The site in front of us poses a mixed chemical problem. Aromatic side chains offer a greasy surface, charges of both signs lie around them, and loops expose backbone groups that can take hydrogen bonds. A binder has to suit all of these at once.

Our target is a type I restriction enzyme HsdR N-terminal domain-containing protein from a Gemmatimonadota bacterium: MATTRKIRPVTRVRSPCTSISWNPYATGPSPSAIFGTSYIPSGSWTGSKRDSAPTSRQTVYVYIMERLNFPEYGFEIDSDESGRRIIFDPIRRRFVRLTPEEWVRQHLVRYLVEDRGFPAGFAAVEKGFQYAGTAVRADVIMHDLKGRPVLMGECKAPDVRVTEAVFEQLARYNSVINARFLVATNGKSHFCCEHKAGGGYAFLPELPEFERDGEA

We start from this 91-residue minibinder: MERKLTPREMMKMMMDFMNDMQEEFQEEVKKNGGNGPFLSKFSKASLAKRFEKRYPKHAKDPNFRKMMEEFVLEQLFSQLQRFLKNLLRRR

Modelled complex:
Amino acid sequence: MATTRKIRPVTRVRSPCTSISWNPYATGPSPSAIFGTSYIPSGSWTGSKRDSAPTSRQTVYVYIMERLNFPEYGFEIDSDESGRRIIFDPIRRRFVRLTPEEWVRQHLVRYLVEDRGFPAGFAAVEKGFQYAGTAVRADVIMHDLKGRPVLMGECKAPDVRVTEAVFEQLARYNSVINARFLVATNGKSHFCCEHKAGGGYAFLPELPEFERDGEA
Amino acid sequence: MERKLTPREMMKMMMDFMNDMQEEFQEEVKKNGGNGPFLSKFSKASLAKRFEKRYPKHAKDPNFRKMMEEFVLEQLFSQLQRFLKNLLRRR
């Protein structure tokens, strides 16, 4: 029983335009409320890395890869026999090629697990399924504790804009997957929609929190 | 464009605006750090004015304006704050 907290009491159910569970700063345009530290002056970008000796490989990996609009996380990054970068994926339980899109995917999954409470043991990455007689793959699927899909995500490399066509694709695949939420991200911009009971989709202001045991 | 936007057209216009604002904000933060007068250009009020300038014909449509105010500005502002928090955060 990794976590016994009820991560989402019922507040998430009814407030698509309010982010009440995530950030008390969201209501005001206050520059002082935005700053968490004084350490991000432009000078930290103009010099070589400040560290006289790297303290960990994870810190170096974050600095080398493009920074995303996700929290920083520690990743296990290595090189294969050809010198290509690889990253450990704990969901697929293997190293995979570290591409810009994979960098986004690893962050999205980590965010959903660590910051949104989705159970890691119920996540699937690049899950195959049949759509219109063709084998296709969903990029990310998060499930509830009964194994039912809740969220389907699509990741793009950071230099690829997320367009409405991504949501058209997700909606088509969702006729088979039947997830409640659709997410598309390039790691810099995040878009989330909820499938409404009467059909159609509505945008949400942020990625959803996991709802334990259907206490919506 | 008072003739009724399709859901796809509305989604495209909102996502284009959000993408443009997020990219502009992120470039400003890279150049100036997380502090400076540029932040006033990204208040909810400023973003609303920039949306109206970008889509002046549609900004008069009550349904389009309601969608922009309830979803685009809230989601956009939340993500700009998250970006700044993540960039300035230290572990």

Nothing here is measured: the structures are predicted, and every binding outcome is inferred from them.

The binder meets the target through its first and fourth helices. Each round mutates the binder and compares the result with the reference, the best design so far.

## Round 1: position 71

We begin with phenylalanine 71 to glutamate, in helix 4, where the old ring packs against the target's Phe203. The variant is predicted to bind more tightly and becomes the reference. Glu71 only grazes Phe203, and the binder shifts. Losing an aromatic contact hardly explains a gain, so the cause stays unclear.

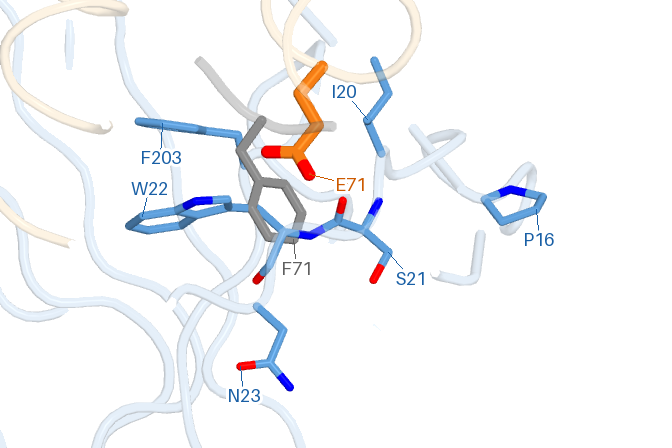
Phenylalanine 71 to glutamate near target Trp22 and Phe203, with the old side chain gray, the new one orange and target residues blue. Throughout, dashed lines are the polar contacts of just the one model drawn; the discussion ignores those that don't recur across predictions.

## Round 2: position 82

Next is arginine 82 to tyrosine. This helix 4 arginine touches the target's Asn69 and forms a salt bridge with Glu206, but sits near the like charge of Arg116. Predicted binding is about the same, so the reference stays. Tyr82 rests against target Asn69 and Tyr111, while binder Gln75 loses a hydrogen bond. New packing and relieved repulsion may offset the losses.

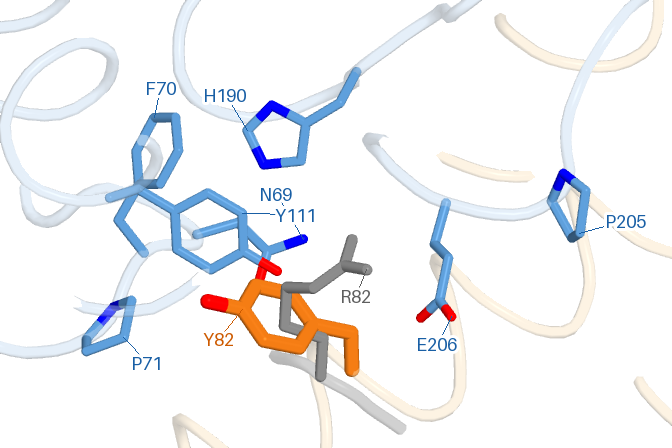
Arginine 82 to tyrosine, with target Asn69, Tyr111 and Glu206.

## Round 3: position 19

In helix 1 we try asparagine 19 to leucine. The asparagine lies against target Arg161 and Phe191 and hydrogen-bonds to the Val162 backbone. The mutation is predicted to be harmless, though no improvement, and is left behind. Leucine keeps the packing but cannot make that bond. A new backbone hydrogen bond between binder Asp16 and target Arg161 may compensate.

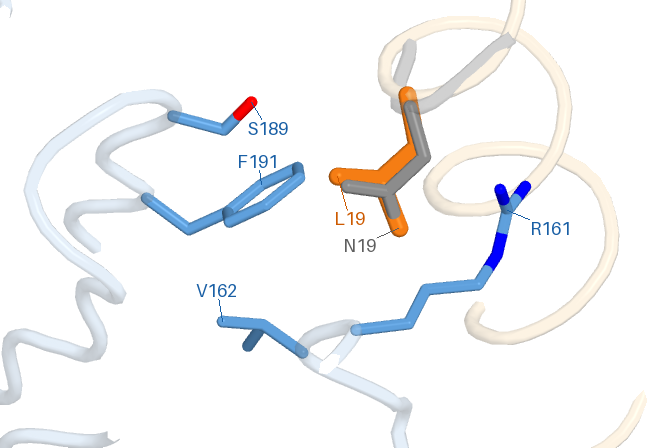
Asparagine 19 to leucine by target Arg161, Val162 and Phe191, with the old binder overlaid on the new pose.

## Round 4: positions 11, 19 and 39

Now asparagine 19 to leucine returns with methionine 11 to isoleucine and leucine 39 to aspartate. Met11, in helix 1, reaches target Trp22, Glu164, Phe167 and Phe203; Leu39, in helix 2, has no lasting target contact. This variant is predicted to bind far more weakly. Ile11 retains only Phe203. Since Leu19 alone was tolerated, suspicion falls on the shorter, branched isoleucine, or on Asp39 disturbing the binder's fold.

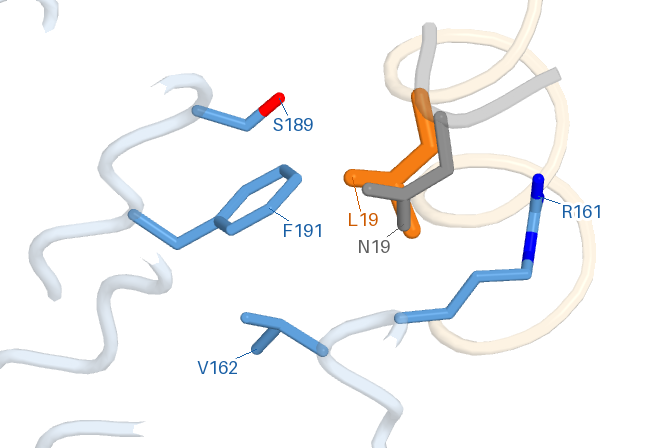
Asparagine 19 to leucine, with target Arg161, Val162 and Phe191.

## Round 5: position 26

Consider glutamine 26 to serine, further along helix 1. The glutamine leans on the target's Lys188 and hydrogen-bonds to its backbone. The prediction is essentially unchanged, and we keep the reference. Serine falls short of the target, but binder Gln22 now packs against Lys188, so this contact looks replaceable.

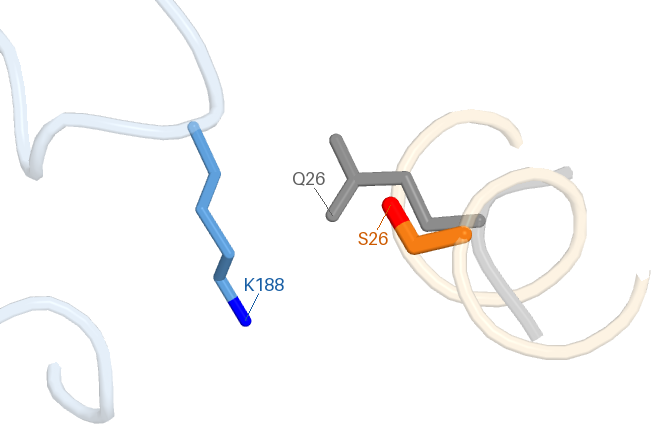
Glutamine 26 to serine beside target Lys188.

## Round 6: positions 15, 23 and 75

Here we combine methionine 15 to tryptophan, glutamate 23 to arginine and glutamine 75 to glutamate. Met15 nestles among target Val162, Thr163, Glu164, Phe167, Phe191 and Phe203. Glu23 pairs with target Arg161, and Gln75 hydrogen-bonds to the Leu204 backbone. Together the mutations are predicted to be very harmful, and no reliable pose emerges. Tryptophan may be too bulky, arginine would face another positive charge, and glutamate cannot donate a hydrogen bond. We cannot separate these possibilities.

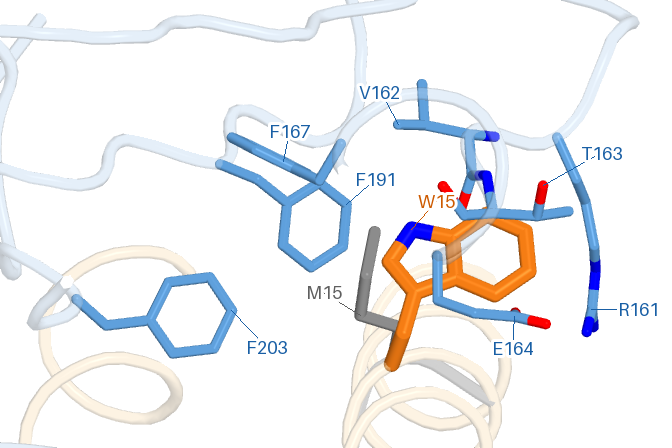
Methionine 15 to tryptophan among target Val162, Phe167, Phe191 and Phe203, with the variant overlaid on the earlier pose.

## Round 7: positions 22, 23 and 71

Take glutamine 22 to tyrosine, glutamate 23 to phenylalanine and glutamate 71 to leucine. Gln22 brushes target Asn69, Lys188 and Ser189, Glu23 holds its salt bridge to Arg161, and Glu71 skims Phe203. We get a design predicted to bind more weakly. Tyr22 hydrogen-bonds to the target's Lys188 backbone and Leu71 packs on Phe203, but Phe23 finds no partner. The lost salt bridge may matter, although binder Asp16 forms a replacement.

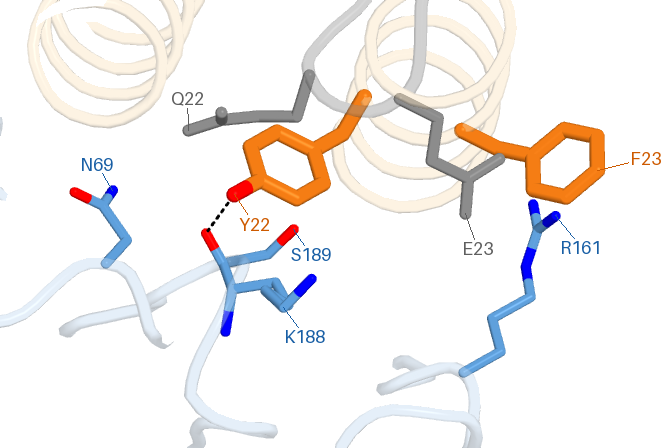
Glutamine 22 to tyrosine and glutamate 23 to phenylalanine, with target Arg161, Lys188 and Ser189.

## Round 8: positions 12, 26 and 88

This round brings lysine 12 to tyrosine, glutamine 26 to tryptophan and leucine 88 to aspartate. Lys12 rests on target Glu164 and Gln26 on Lys188, while Leu88, in helix 4, makes no regular contact. The set is predicted to be harmful. Tyr12 still touches Glu164, and Trp26 scarcely meets Lys188. Removing a positive charge beside a target glutamate could cost something, but no mutation is isolated.

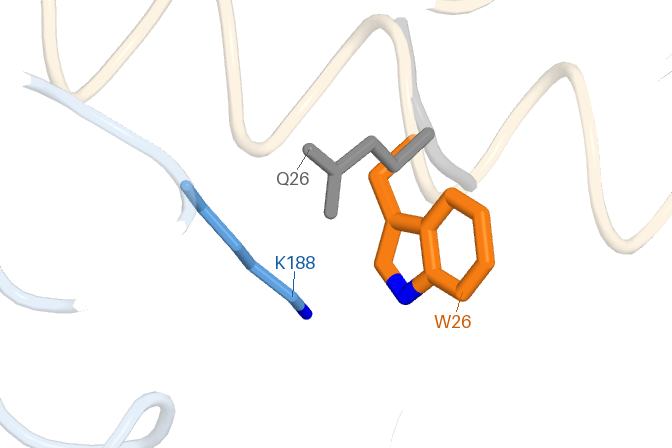
Glutamine 26 to tryptophan near target Lys188, with the old binder overlaid on the new pose.

## Round 9: positions 7, 26 and 86

We turn to proline 7 to glutamine, glutamine 26 to aspartate and asparagine 86 to serine. Pro7 grazes target Trp22, Gln26 bonds to the Lys188 backbone, and Asn86 hydrogen-bonds to Asn69 and packs against Phe70. Again the variant is predicted to bind more weakly. Asp26 gains a salt bridge with target Lys188, Gln7 skims Gly200 and Tyr201, and Ser86 hardly reaches Phe70. Perhaps serine is too short to hold that loop.

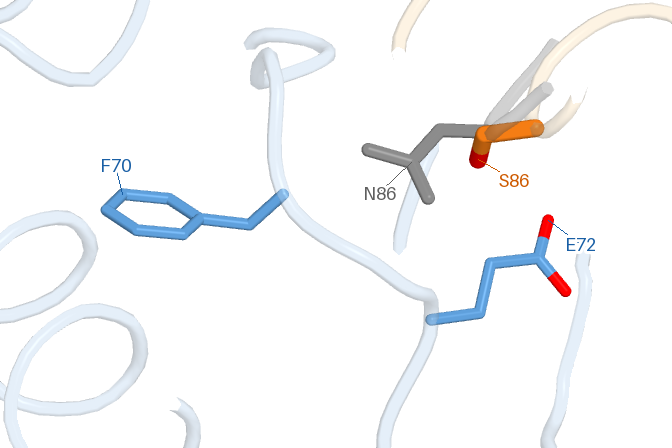
Asparagine 86 to serine near target Phe70 and Glu72, with the old binder overlaid on the new pose.

## Round 10: positions 19 and 59

Now we pair asparagine 19 to glutamine with alanine 59 to glutamine. Asn19 touches target Arg161, Phe191 and the Val162 backbone; Ala59 sits in a loop, off the interface. The pair is predicted to be helpful, and both mutations enter the reference. Gln19 preserves the hydrogen bond and adds packing against Val162, while Gln59 stays clear of the target. The longer amide plausibly fits better, though Gln59 may contribute indirectly.

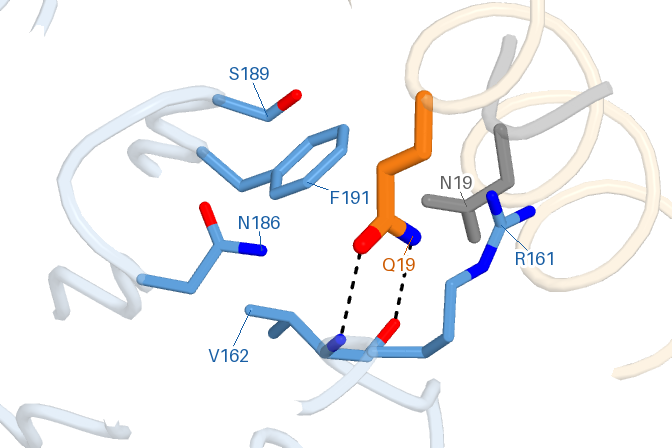
Asparagine 19 to glutamine, with target Arg161, Val162 and Phe191.

## Round 11: positions 15, 18 and 64

Next come methionine 15 to phenylalanine, methionine 18 to histidine and phenylalanine 64 to tryptophan. Met15 lies against target Val162, Thr163, Glu164, Phe167 and Phe191, Met18 touches Phe191, and Phe64, in helix 4, has no stable contact. This design is predicted to bind more tightly and takes over as the reference. Phe15 keeps the methionine's neighbors and also reaches target Phe203; His18 stays on Phe191, and Trp64 remains uninvolved. Rings probably suit this aromatic patch, but the credit belongs to the group.

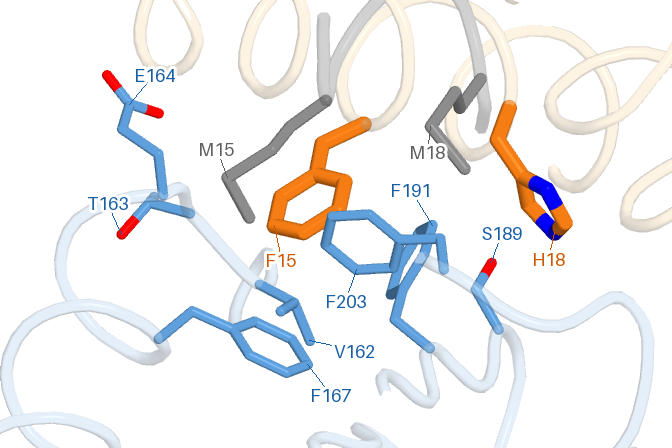
Methionine 15 to phenylalanine and methionine 18 to histidine, with target Phe167, Phe191 and Phe203.

## Round 12: position 75

We test glutamine 75 to histidine alone. In the current reference, the glutamine hydrogen-bonds to the target's Leu204 backbone and rests on Pro205. The swap is predicted to be harmful. His75 bonds to the backbone of target His190 instead and packs against Phe191 and Pro205. Despite those contacts, the rigid ring may sit less comfortably than a flexible amide.

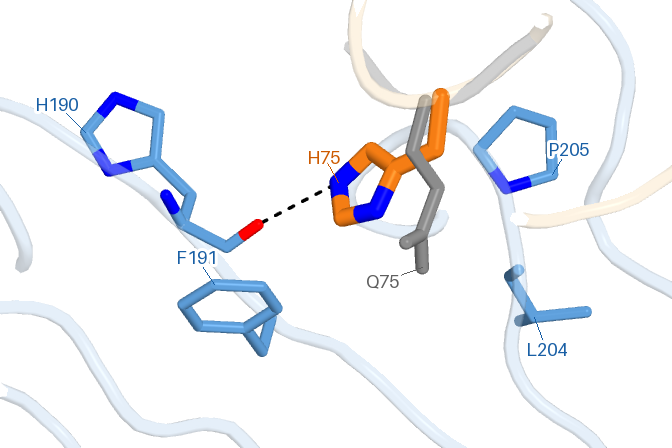
Glutamine 75 to histidine among target His190, Phe191, Leu204 and Pro205, with the old binder overlaid on the new pose.

## Round 13: positions 10 and 76

Here are methionine 10 to leucine, in helix 1, and leucine 76 to arginine, in helix 4. Neither original residue consistently touches the target. The result is predicted to bind far more weakly, and the complex cannot be placed with confidence. One possibility is that a charge replacing Leu76 upsets the binder's own packing.

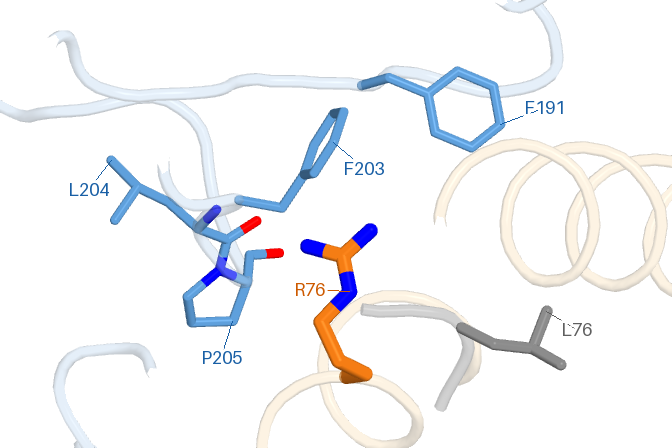
Leucine 76 to arginine near target Phe191 and Phe203, with the variant overlaid on the earlier pose.

## Round 14: position 54

Arginine 54 to leucine alters helix 3, at a position away from the target. It is predicted to be harmful. Leu54 makes no contact either, and the pose shifts. The interface offers no explanation; the arginine may support the binder's shape.

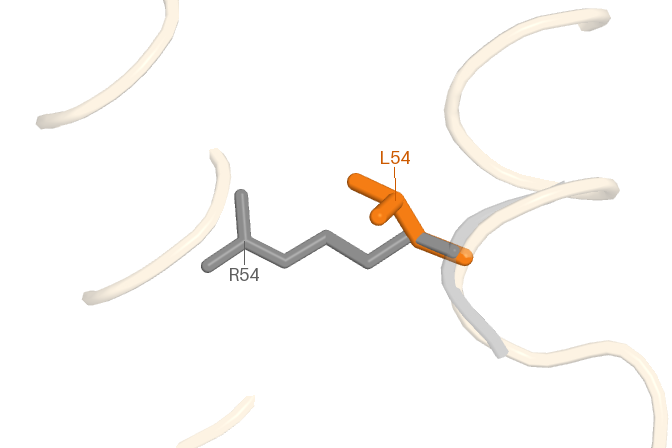
Arginine 54 to leucine, with the old binder overlaid on the new pose and no target residue close enough to draw.

## Round 15: positions 30 and 69

We try lysine 30 to arginine, in helix 1, with glutamate 69 to glutamine, in helix 4. Both positions lack steady target contacts. Conservative as they look, the mutations are predicted to be very harmful. Neither new residue engages the target, but the binder moves, and its Gln26 and Gln75 lose their hydrogen bonds to target backbone. The effect appears indirect.

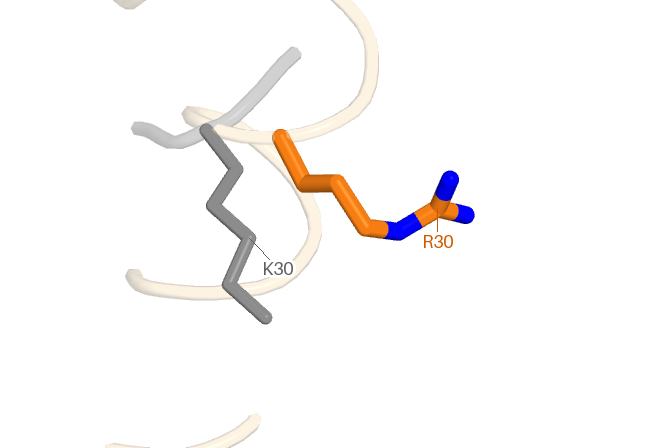
Lysine 30 to arginine, with the old binder overlaid on the new pose and no target residue within drawing range.

## Round 16: positions 52 and 75

Glutamine 75 to histidine now comes with glutamate 52 to glutamine. Gln75 contacts target Leu204 and Pro205, while Glu52, in helix 3, is off the interface. The variant is predicted to bind more weakly. His75 keeps only Pro205, Gln52 touches nothing on the target, and binder Phe83 and Arg90 lose packing. Given round 12, the histidine is the likely cause.

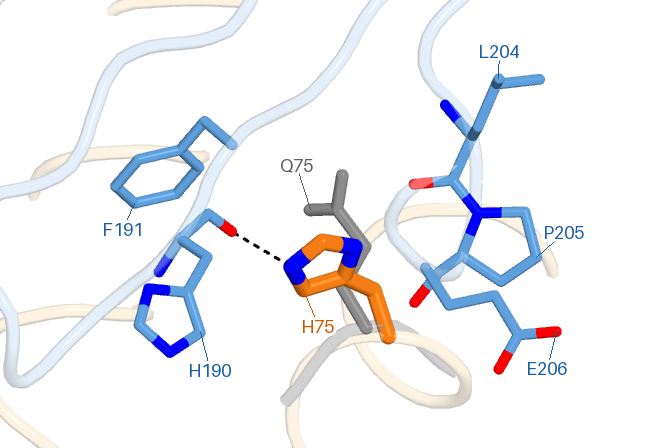
Glutamine 75 to histidine near target Leu204 and Pro205, with the old binder overlaid on the new pose.

## Round 17: positions 30, 74 and 76

We combine lysine 30 to arginine, glutamate 74 to leucine and leucine 76 to arginine. Of the originals, only Glu74 meets the target, lightly, at Pro205. The design is predicted to bind much more weakly. Arg76 hydrogen-bonds to the target's His190 backbone, while Arg30 and Leu74 make no lasting contact. Binder Gln26 and Gln75 lose their bonds, and Arg8 its salt bridge to target Glu164. Both new arginines appeared in earlier large losses, so either could be responsible.

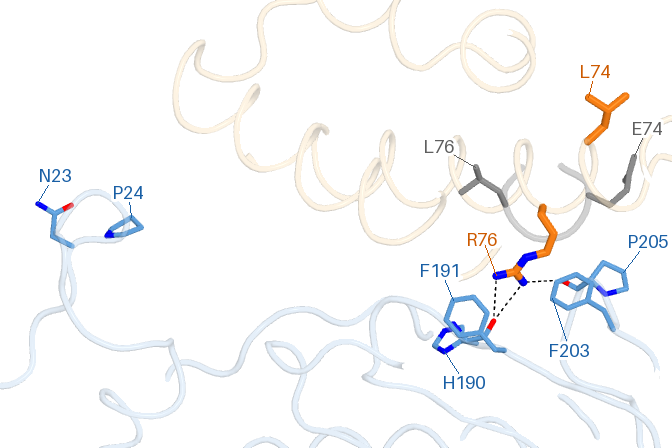
Leucine 76 to arginine and glutamate 74 to leucine, with target His190, Phe191 and Pro205.

## What this target wants

The best design is the reference from round 11: MERKLTPREMMKMMFDFHQDMQEEFQEEVKKNGGNGPFLSKFSKASLAKRFEKRYPKHQKDPNWRKMMEEEVLEQLFSQLQRFLKNLLRRR

It carries Phe15, His18, Gln19, Gln59, Trp64 and Glu71. It is predicted to bind far more tightly than the start, with a confidently modelled interface.

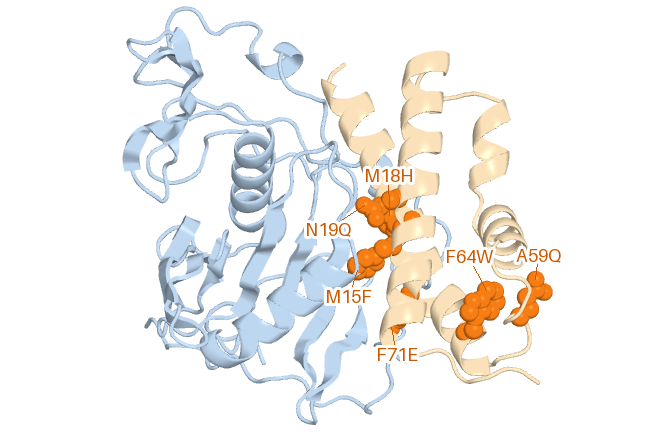
The final complex, with the target pale blue, the binder pale orange and side chains that differ from the start as orange spheres.

The predictions favor a helix 1 that covers the target's phenylalanines, using flexible Met11 and Met14 and the rings of Phe15 and His18. Around them sit complementary charges: binder Arg8 facing target Glu164 and Glu168, and binder Asp20 and Glu23 facing Arg161. Amides suit the exposed backbone, with binder Gln19 at Val162, Gln75 at Leu204 and Gln79 at His190. Further along helix 4, binder Phe83, Asn86 and Leu87 cover the target loop from Arg67 to Pro71. Position 82 tolerates tyrosine, and position 26 serine.

The predictions argue against histidine at binder position 75 and leucine at 54. Less certainly, because they come only in combinations, they disfavor isoleucine at 11, tryptophan at 15, serine at 86, arginine at 30 or 76, and removing the acid at 23. They also favor caution away from the interface, where even mild substitutions can unsettle the modelled complex.